A binder to this site on SulA, the bacterial SOS inhibitor of cell division, faces a mixed chemical problem. It must cover greasy helical side chains while also accommodating the polar backbone of a strand, a neighbouring loop and charged residues nearby.

The target sequence: MTNIARVIPQHTPNQKTASGVTELVLTSDSPEQLALLLPMIAFLSNSASDRWITWIAPHNISRDLLESYGVNTRFIRVIHAQDPQALLWITWEALSAGNSHTVISSPGKLSDKELSQLETAAAKGQCQGLLLRVR

The starting design, a nanobody of 119 residues: EVQLVESGGGLVQAGGSLRLFCAASGFTVSSYWMAWLRQAPGKRREWVALISPDGVKMYAKSVKDRFTISRDNAKNTVSLQMNSLKPEDTAIYFCAKVSFEGNELKISWGQGTQVTVSS

Predicted complex (target, then binder):
């Protein structure tokens, strides 16, 4: 059972959680996946109340692209990271800080221990993490 | 088995209107994110409209206020009302179901229906 309903609602019963980390697998040969994911992120940005969507190191995503998909960029902050080794730590900090309702990151393949550490950070920050992994 | 069949395409003059329909079988449209996308000649397929399971509707900037996505749960259909059509709306229009299988985003497509808007 995928936990994507924690972040992007599906019509599933009792998917009410305050925190958690969800991996979403995308394929590099299906650009339509991103084209549909961006408006779903726009849905989140327009339904967020008082906290950020924090997007860590988005690749090749401009402000104009986000706005063309209806993303409300007033509620999204972008954190740039040049060092892939820092990406996991930045994700952990963003999840735990309590100032984001959703954190989007692409930290690559993670061990079970690393995923558990991110789950703990999400619980501390009462935050949903969306980990995008290209396969 | 999941099946999506689009209909209602055709030739229409600029400023005109057209309504597309997507008949779904093998799943309940209200349980999933449903989308319309389009592909103009020589261009990549682009998002047009999206409706959430809870009925929240979203539109690409280029079609906002001209197009309306709707869902008829009794007939298990999704439709796209297209008003004030422009030649740049000419494209093959596709209905899509978005699902999450395991932790993978999956898109199921229809065959598409051609919309041609003449000047």
């Amino acid at each position: 059972m995928t936990n994507i309903a924690r972040v992007i609602p599906q019509h599933t019963p009792n998917q009410k959680t305050a925190s958690g980390v969800t991996e979403l697998v995308l394929t590099s040969d299906s650009p339509e996946q991103l084209a549909l994911l961006l408006p779903m992120i726009a849905f989140l940005s327009n339904s967020a109340s008082d906290r950020w969507i924090t997007w860590i190191a988005p690749h090749n995503i401009s402000r104009d692209l986000l706005e063309s998909y209806g993303v409300n960029t007033r509620f999204i902050r972008v954190i740039h990271a040049q060092d892939p080794q820092a990406l996991l730590w930045i994700t952990w900090e963003a999840l735990s800080a309590g100032n984001s309702h959703t954190v989007i990151s692409s930290p690559g393949k993670l061990s079970d221990k690393e995923l558990s550490q991110l789950e703990t950070a999400a619980a501390k920050g009462q935050c949903q993490g969306l980990l995008l992994r290209v396969r | 088995e999941v099946q999506l069949v689009e209909s209602g395409g055709g030739l229409v003059q600029a400023g005109g209107s057209l309504r597309l329909f997507c008949a779904a079988s093998g799943f309940t449209v209200s349980s999933y994110w449903m989308a319309w996308l389009r592909q103009a000649p020589g261009k990549r397929r682009e998002w047009v409209a999206l409706i959430s399971p809870d009925g929240v509707k979203m539109y690409a900037k280029s079609v906002k206020d001209r197009f309306t996505i709707s869902r008829d749960n009794a007939k298990n259909t999704v439709s796209l009302q297209m008003n004030s059509l422009k030649p740049e709306d000419t494209a093959i229009y596709f209905c899509a179901k978005v699902s999450f299988e395991g932790n993978e985003l999956k898109i199921s497509w229809g065959q598409g229906t051609q919309v041609t808007v003449s000047s």

All structures and binding effects described here are computed, not measured. Residues are numbered sequentially along each chain rather than by an antibody convention.

In the starting model, the nanobody's Trp33, Leu50, Val98 and Phe100 gather around SulA's Met40. Its CDR3 loop forms backbone hydrogen bonds with target Val25 and a salt bridge with target Arg135. Each variant is made from the best design so far, called the parent.

## Variant 1: Y32N/E104N

Y32N/E104N brings a large loss in predicted affinity. In the parent, Tyr32 of CDR1 only grazes target Gln10, while Glu104 of CDR3 rests against target Val25 and pairs with Arg135. Asparagine is shorter than glutamate and uncharged, but the variant cannot be placed reliably on SulA, so either replacement could be responsible.

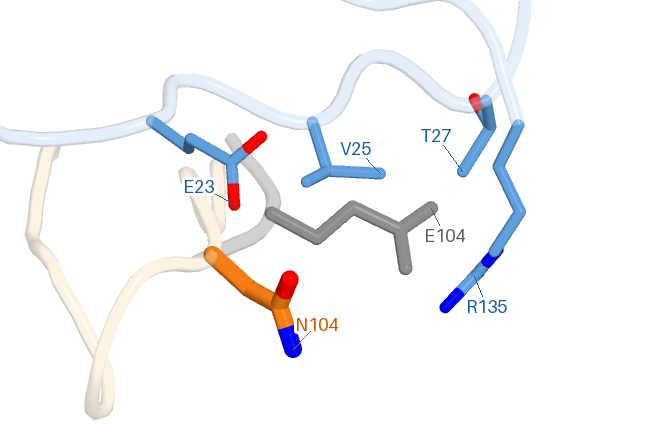
E104N beside target Val25 and Arg135, with the old side chain in gray, the new one in orange and target residues in blue. Only one of the repeated predictions is pictured each time, with dashes for its possible hydrogen bonds; a bond that most other predictions lack is treated as absent in the text.

## Variant 2: S31N/I107V

Built from the same parent, S31N/I107V is predicted to be a much weaker binder. Ser31 of CDR1 hardly reaches target Gln10, whereas Ile107 of CDR3 lies against SulA's Gln33 and Leu36. Valine has one carbon fewer and might loosen that helix contact, though no dependable model confirms this.

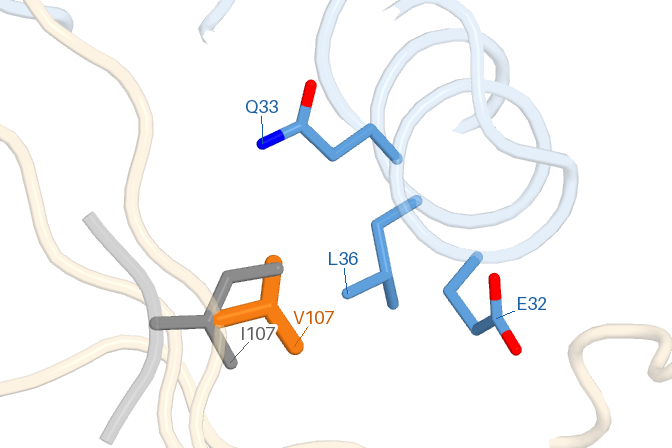
I107V with target Glu32, Gln33 and Leu36.

## Variant 3: P53Y/E104W

Between P53Y/E104W and the parent, the predicted binding advantage goes heavily to the parent. Pro53 of CDR2 normally meets target Gln10, and Glu104 pairs with target Arg135. Two large aromatic rings may crowd these sites, and losing proline may reshape CDR2, but the new contacts are uncertain.

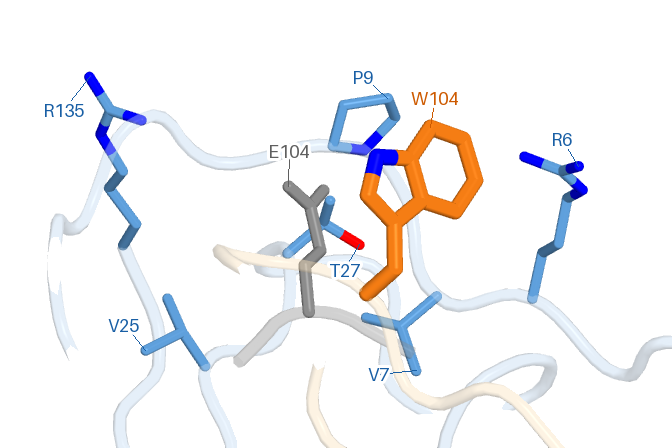
E104W among target residues including Val25, Thr27 and Arg135.

## Variant 4: L105M

Against the parent, L105M is predicted to make the nanobody a better binder. Leu105 of CDR3 touches SulA's Leu24, Leu26 and Gln33, and its backbone hydrogen-bonds to target Val25 and Gln33. Methionine keeps all of this and also reaches target Leu36 and Leu37. Its longer, unbranched side chain probably follows this hydrophobic pocket more closely. L105M is carried forward.

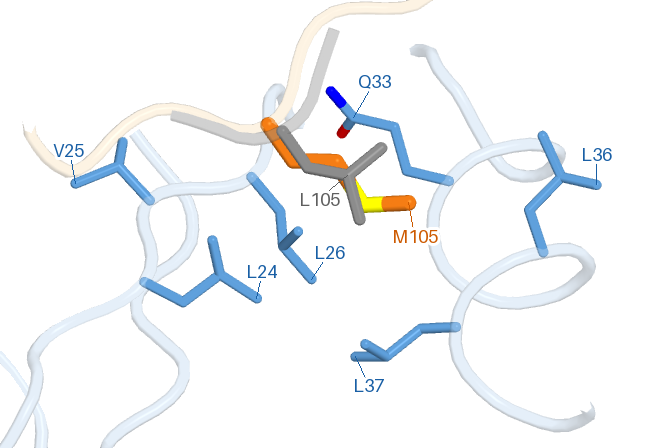
L105M with target Leu24, Val25, Leu26, Gln33, Leu36 and Leu37.

## Variant 5: W33L/V56N

W33L/V56N loses badly to the new parent on predicted affinity. Trp33 of CDR1 covers target Ile8 and Met40, and Val56 of CDR2 leans on target Phe43. No credible bound arrangement emerges for the variant. Leucine offers less surface and asparagine is polar, so both could weaken hydrophobic contact.

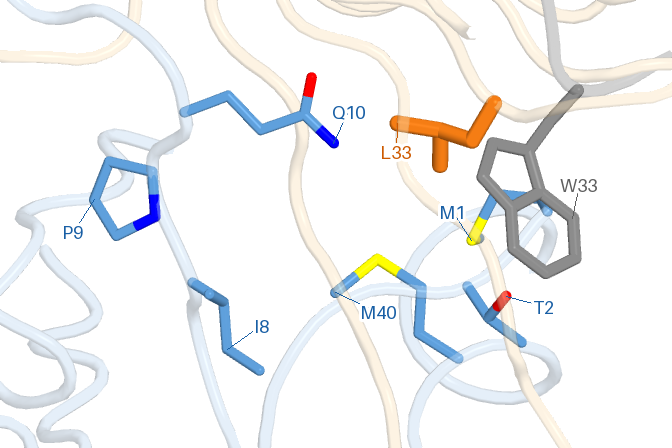
W33L near target Ile8, Pro9, Gln10 and Met40.

## Variant 6: D54P/E104H

D54P/E104H leaves predicted affinity about level. Proline in CDR2 gives up Asp54's hydrogen bonds to the backbone of target His11 and Thr12, and His104 trades the salt bridge with target Arg135 for contact with Val25. Meanwhile, the backbone of binder Ser31 gains a hydrogen bond to target His11, and binder Phe100 reaches target Gln10. These gains may offset the losses, so the salt bridge appears replaceable in this setting. The parent is kept.

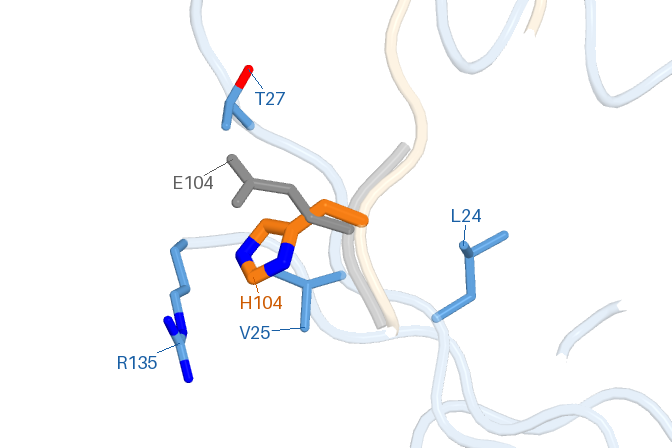
E104H with target Leu24, Val25, Thr27 and Arg135.

## Variant 7: V98L/M105I

Made from that parent, V98L/M105I is computed to bind far more weakly. In CDR3, Val98 touches target Met40 and Met105 occupies SulA's leucine-lined pocket. Leucine adds bulk at the first site, while isoleucine branches close to the backbone at the second. Either could spoil the fit, and the variant's placement remains unresolved.

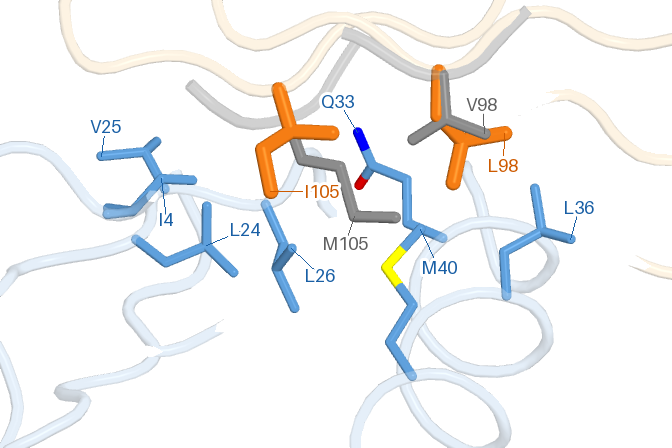
V98L/M105I laid onto the parent's pose, near target Leu24, Leu26, Leu36 and Met40.

## Variant 8: F100R/M105W

Set against F100R/M105W, the parent holds a wide advantage in predicted binding. Phe100 of CDR3 nestles among target Ile4, Ile8, Leu24 and Met40. Arginine would bring a charge into that oily patch, and tryptophan may be too large for Met105's pocket. Without a trustworthy complex, both explanations remain inferences.

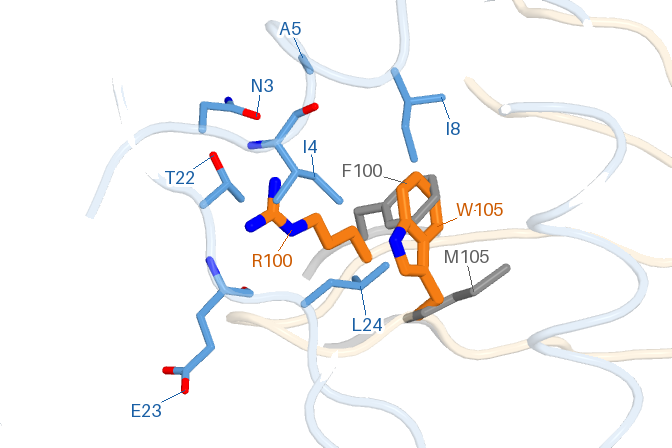
F100R/M105W superimposed on the parent's pose, near target Ile4, Ile8 and Leu24.

## Variant 9: F100M/E104W

F100M/E104W is predicted to leave the nanobody a far poorer binder than the parent, with no settled position on SulA. Methionine stays hydrophobic but lacks Phe100's flat ring, and tryptophan cannot form Glu104's salt bridge. E104W has now appeared in two large losses, which casts suspicion on it without isolating it.

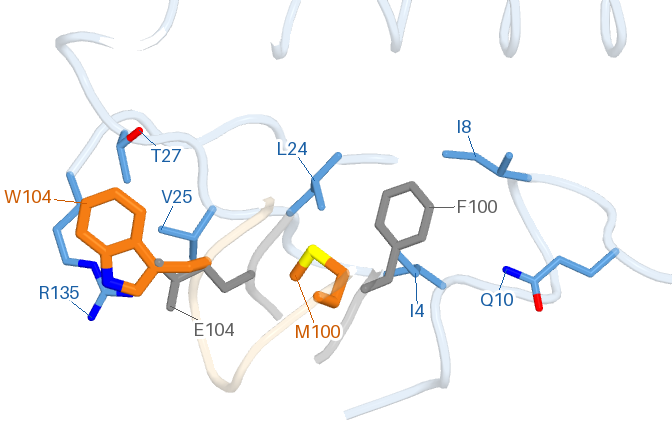
F100M/E104W laid onto the parent's pose, near target Ile4, Ile8, Leu24 and Arg135.

## Variant 10: L50T/V98N

Against the parent, L50T/V98N loses heavily on modelled affinity. In CDR2, Thr50 retains Leu50's contact with target Pro39 but not with Met40. Asn98 touches target Leu36 as well as Met40. Elsewhere, binder Arg44 and Asp54 gain contacts with target Pro31 and His11, while binder Leu37 and Ile107 lose theirs with target Leu36 and Glu32. A contact need not be favorable: an amide pressed against hydrocarbon sheds water with little in return, which may contribute here.

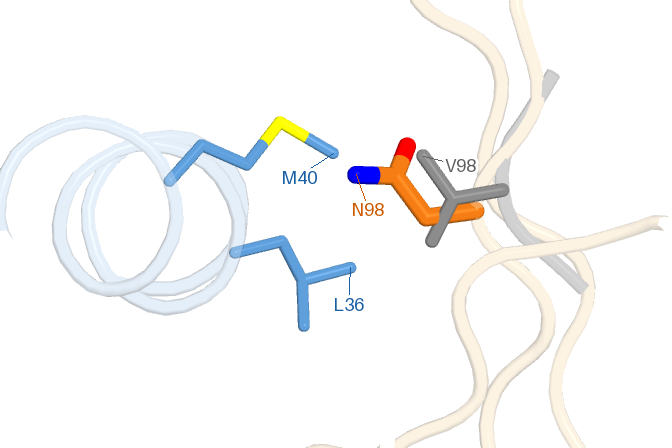
V98N with target Leu36 and Met40.

## Variant 11: A35S/L50I

A35S/L50I yields a gain in predicted affinity. Position 35 of CDR1 only brushes target Leu36 before and after. Ile50 keeps target Pro39 and lets go of Met40, so that contact seems dispensable. Further away, binder Met58 reaches target Ala42, and binder Lys61 meets target Ser68, forming a backbone hydrogen bond with it. A small shift in seating may explain the gain, though neither replacement can be credited alone. Both are carried forward.

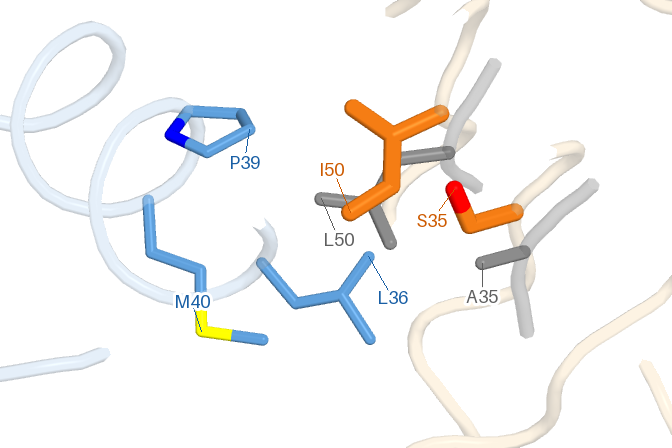
A35S/L50I with target Leu36, Pro39 and Met40.

## Variant 12: S31K/D54T

Built from the updated parent, S31K/D54T is predicted to be the stronger binder. Ser31 only skims target His11, whereas the longer lysine lies against it. At position 54, neither this parent's aspartate nor the new threonine holds a lasting contact with SulA. The lysine offers the visible explanation, but threonine could act through the shape of CDR2. Both replacements join the parent.

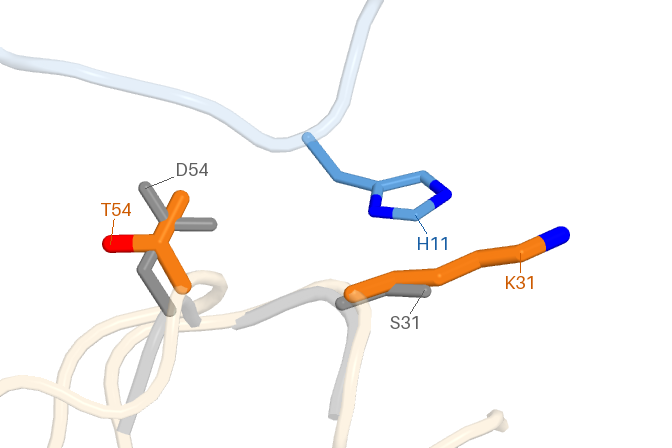
S31K/D54T with target His11.

## Variant 13: M105F

Comparing M105F with the parent gives the parent a large predicted binding advantage. Met105 here contacts target Leu26, Gln33, Leu36 and Leu37, while the phenylalanine variant has no convincing bound structure. Because this replacement stands alone, it suggests that hydrophobicity is not enough: a rigid ring probably cannot fit where a flexible chain does.

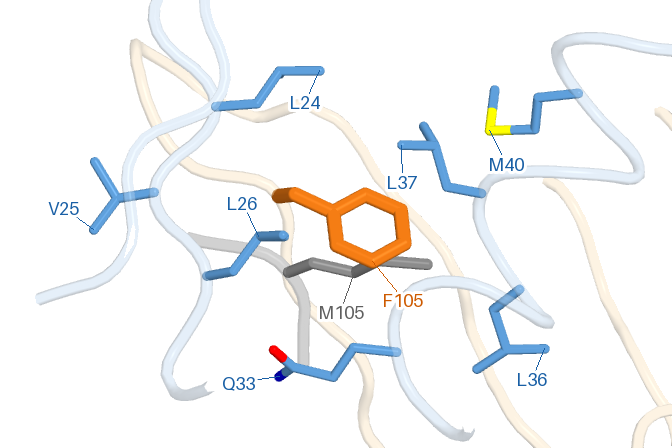
M105F among target residues including Leu26, Gln33, Leu36 and Leu37.

## Variant 14: W33R/P53L

Relative to the parent, W33R/P53L is expected to produce a much poorer binder. Trp33 spans target Ile8, Met40 and Phe43 and hydrogen-bonds to the backbone of Pro9. Binder Pro53 sits against target Gln10 and His11. Arginine would put charge on a hydrophobic surface and leucine could relax CDR2, but the model is too uncertain to show either effect.

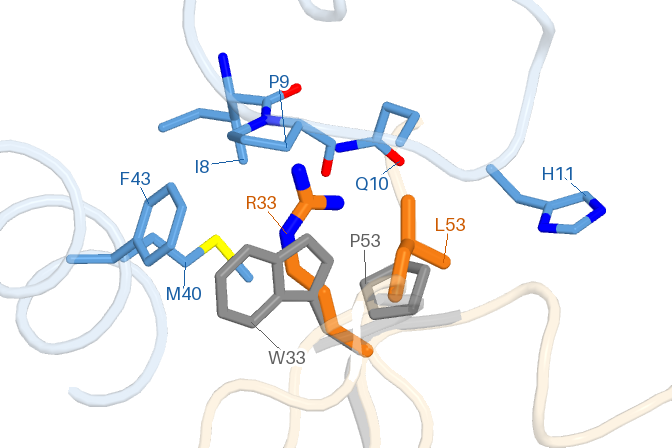
W33R/P53L overlaid on the parent's pose, with target Ile8, Pro9, Gln10, His11, Met40 and Phe43.

## Variant 15: N103G

N103G loses to the parent on predicted affinity. Glycine preserves this CDR3 position's backbone hydrogen bond with target Val25, so the local contacts do not explain the result. Elsewhere, framework Arg45 loses its salt bridge with target Glu32. Glycine may also make the loop more mobile and costlier to order.

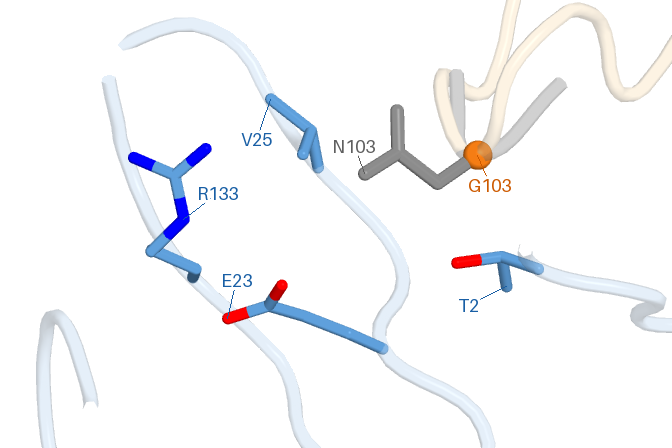
N103G with target Thr2, Glu23, Val25 and Arg133.

## Variant 16: F100Y/N103Y

F100Y/N103Y causes a steep fall in predicted affinity. Tyrosine adds a hydroxyl to Phe100, whose target neighbours are Ile4, Ile8, Gln10, Leu24 and Met40. At position 103 it adds a bulky ring beside the backbone bond to target Val25. A buried hydroxyl or crowding could be responsible, but the variant's contacts cannot be established.

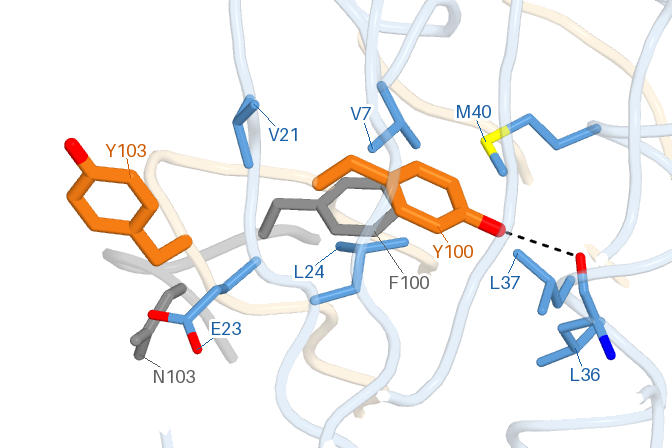
F100Y/N103Y near target Glu23, Leu24, Leu36 and Met40.

## What SulA wants from a binder

The best design is variant 12, which carries S31K/A35S/L50I/D54T/L105M. Its interface is modelled with confidence, and it is predicted to bind far better than the start.

Its sequence: EVQLVESGGGLVQAGGSLRLFCAASGFTVSKYWMSWLRQAPGKRREWVAIISPTGVKMYAKSVKDRFTISRDNAKNTVSLQMNSLKPEDTAIYFCAKVSFEGNEMKISWGQGTQVTVSS

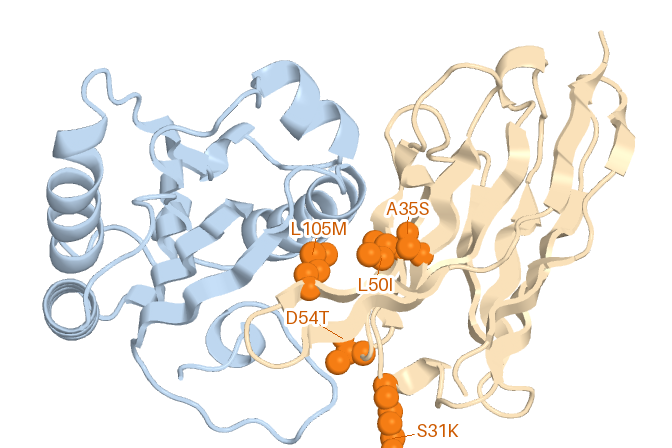
The whole final complex, with SulA in pale blue, the nanobody in pale orange and side chains that differ from the start as orange spheres.

The predictions favor a hydrophobic core of binder Trp33, Val98 and Phe100 around target Met40, flanked by Ile50, Val56, Met58 and Ile107 along the helical surface. The clearest preference is at binder position 105, where flexible methionine does better than leucine and far better than phenylalanine.

At the rim, the favored design keeps Asn103 bonded to the backbone of target Val25, with Arg45 and Glu104 paired to target Glu32 and Arg135. Histidine at binder position 104 is tolerated alongside D54P. Ser35 with Ile50, and Lys31 with Thr54, are favored as pairs.

The predictions argue directly against phenylalanine at binder position 105 and glycine at 103. More tentatively, since those replacements come in pairs, they discourage charged or polar side chains in the core, loss of its aromatic rings, and bulky residues at positions 53, 103 and 104.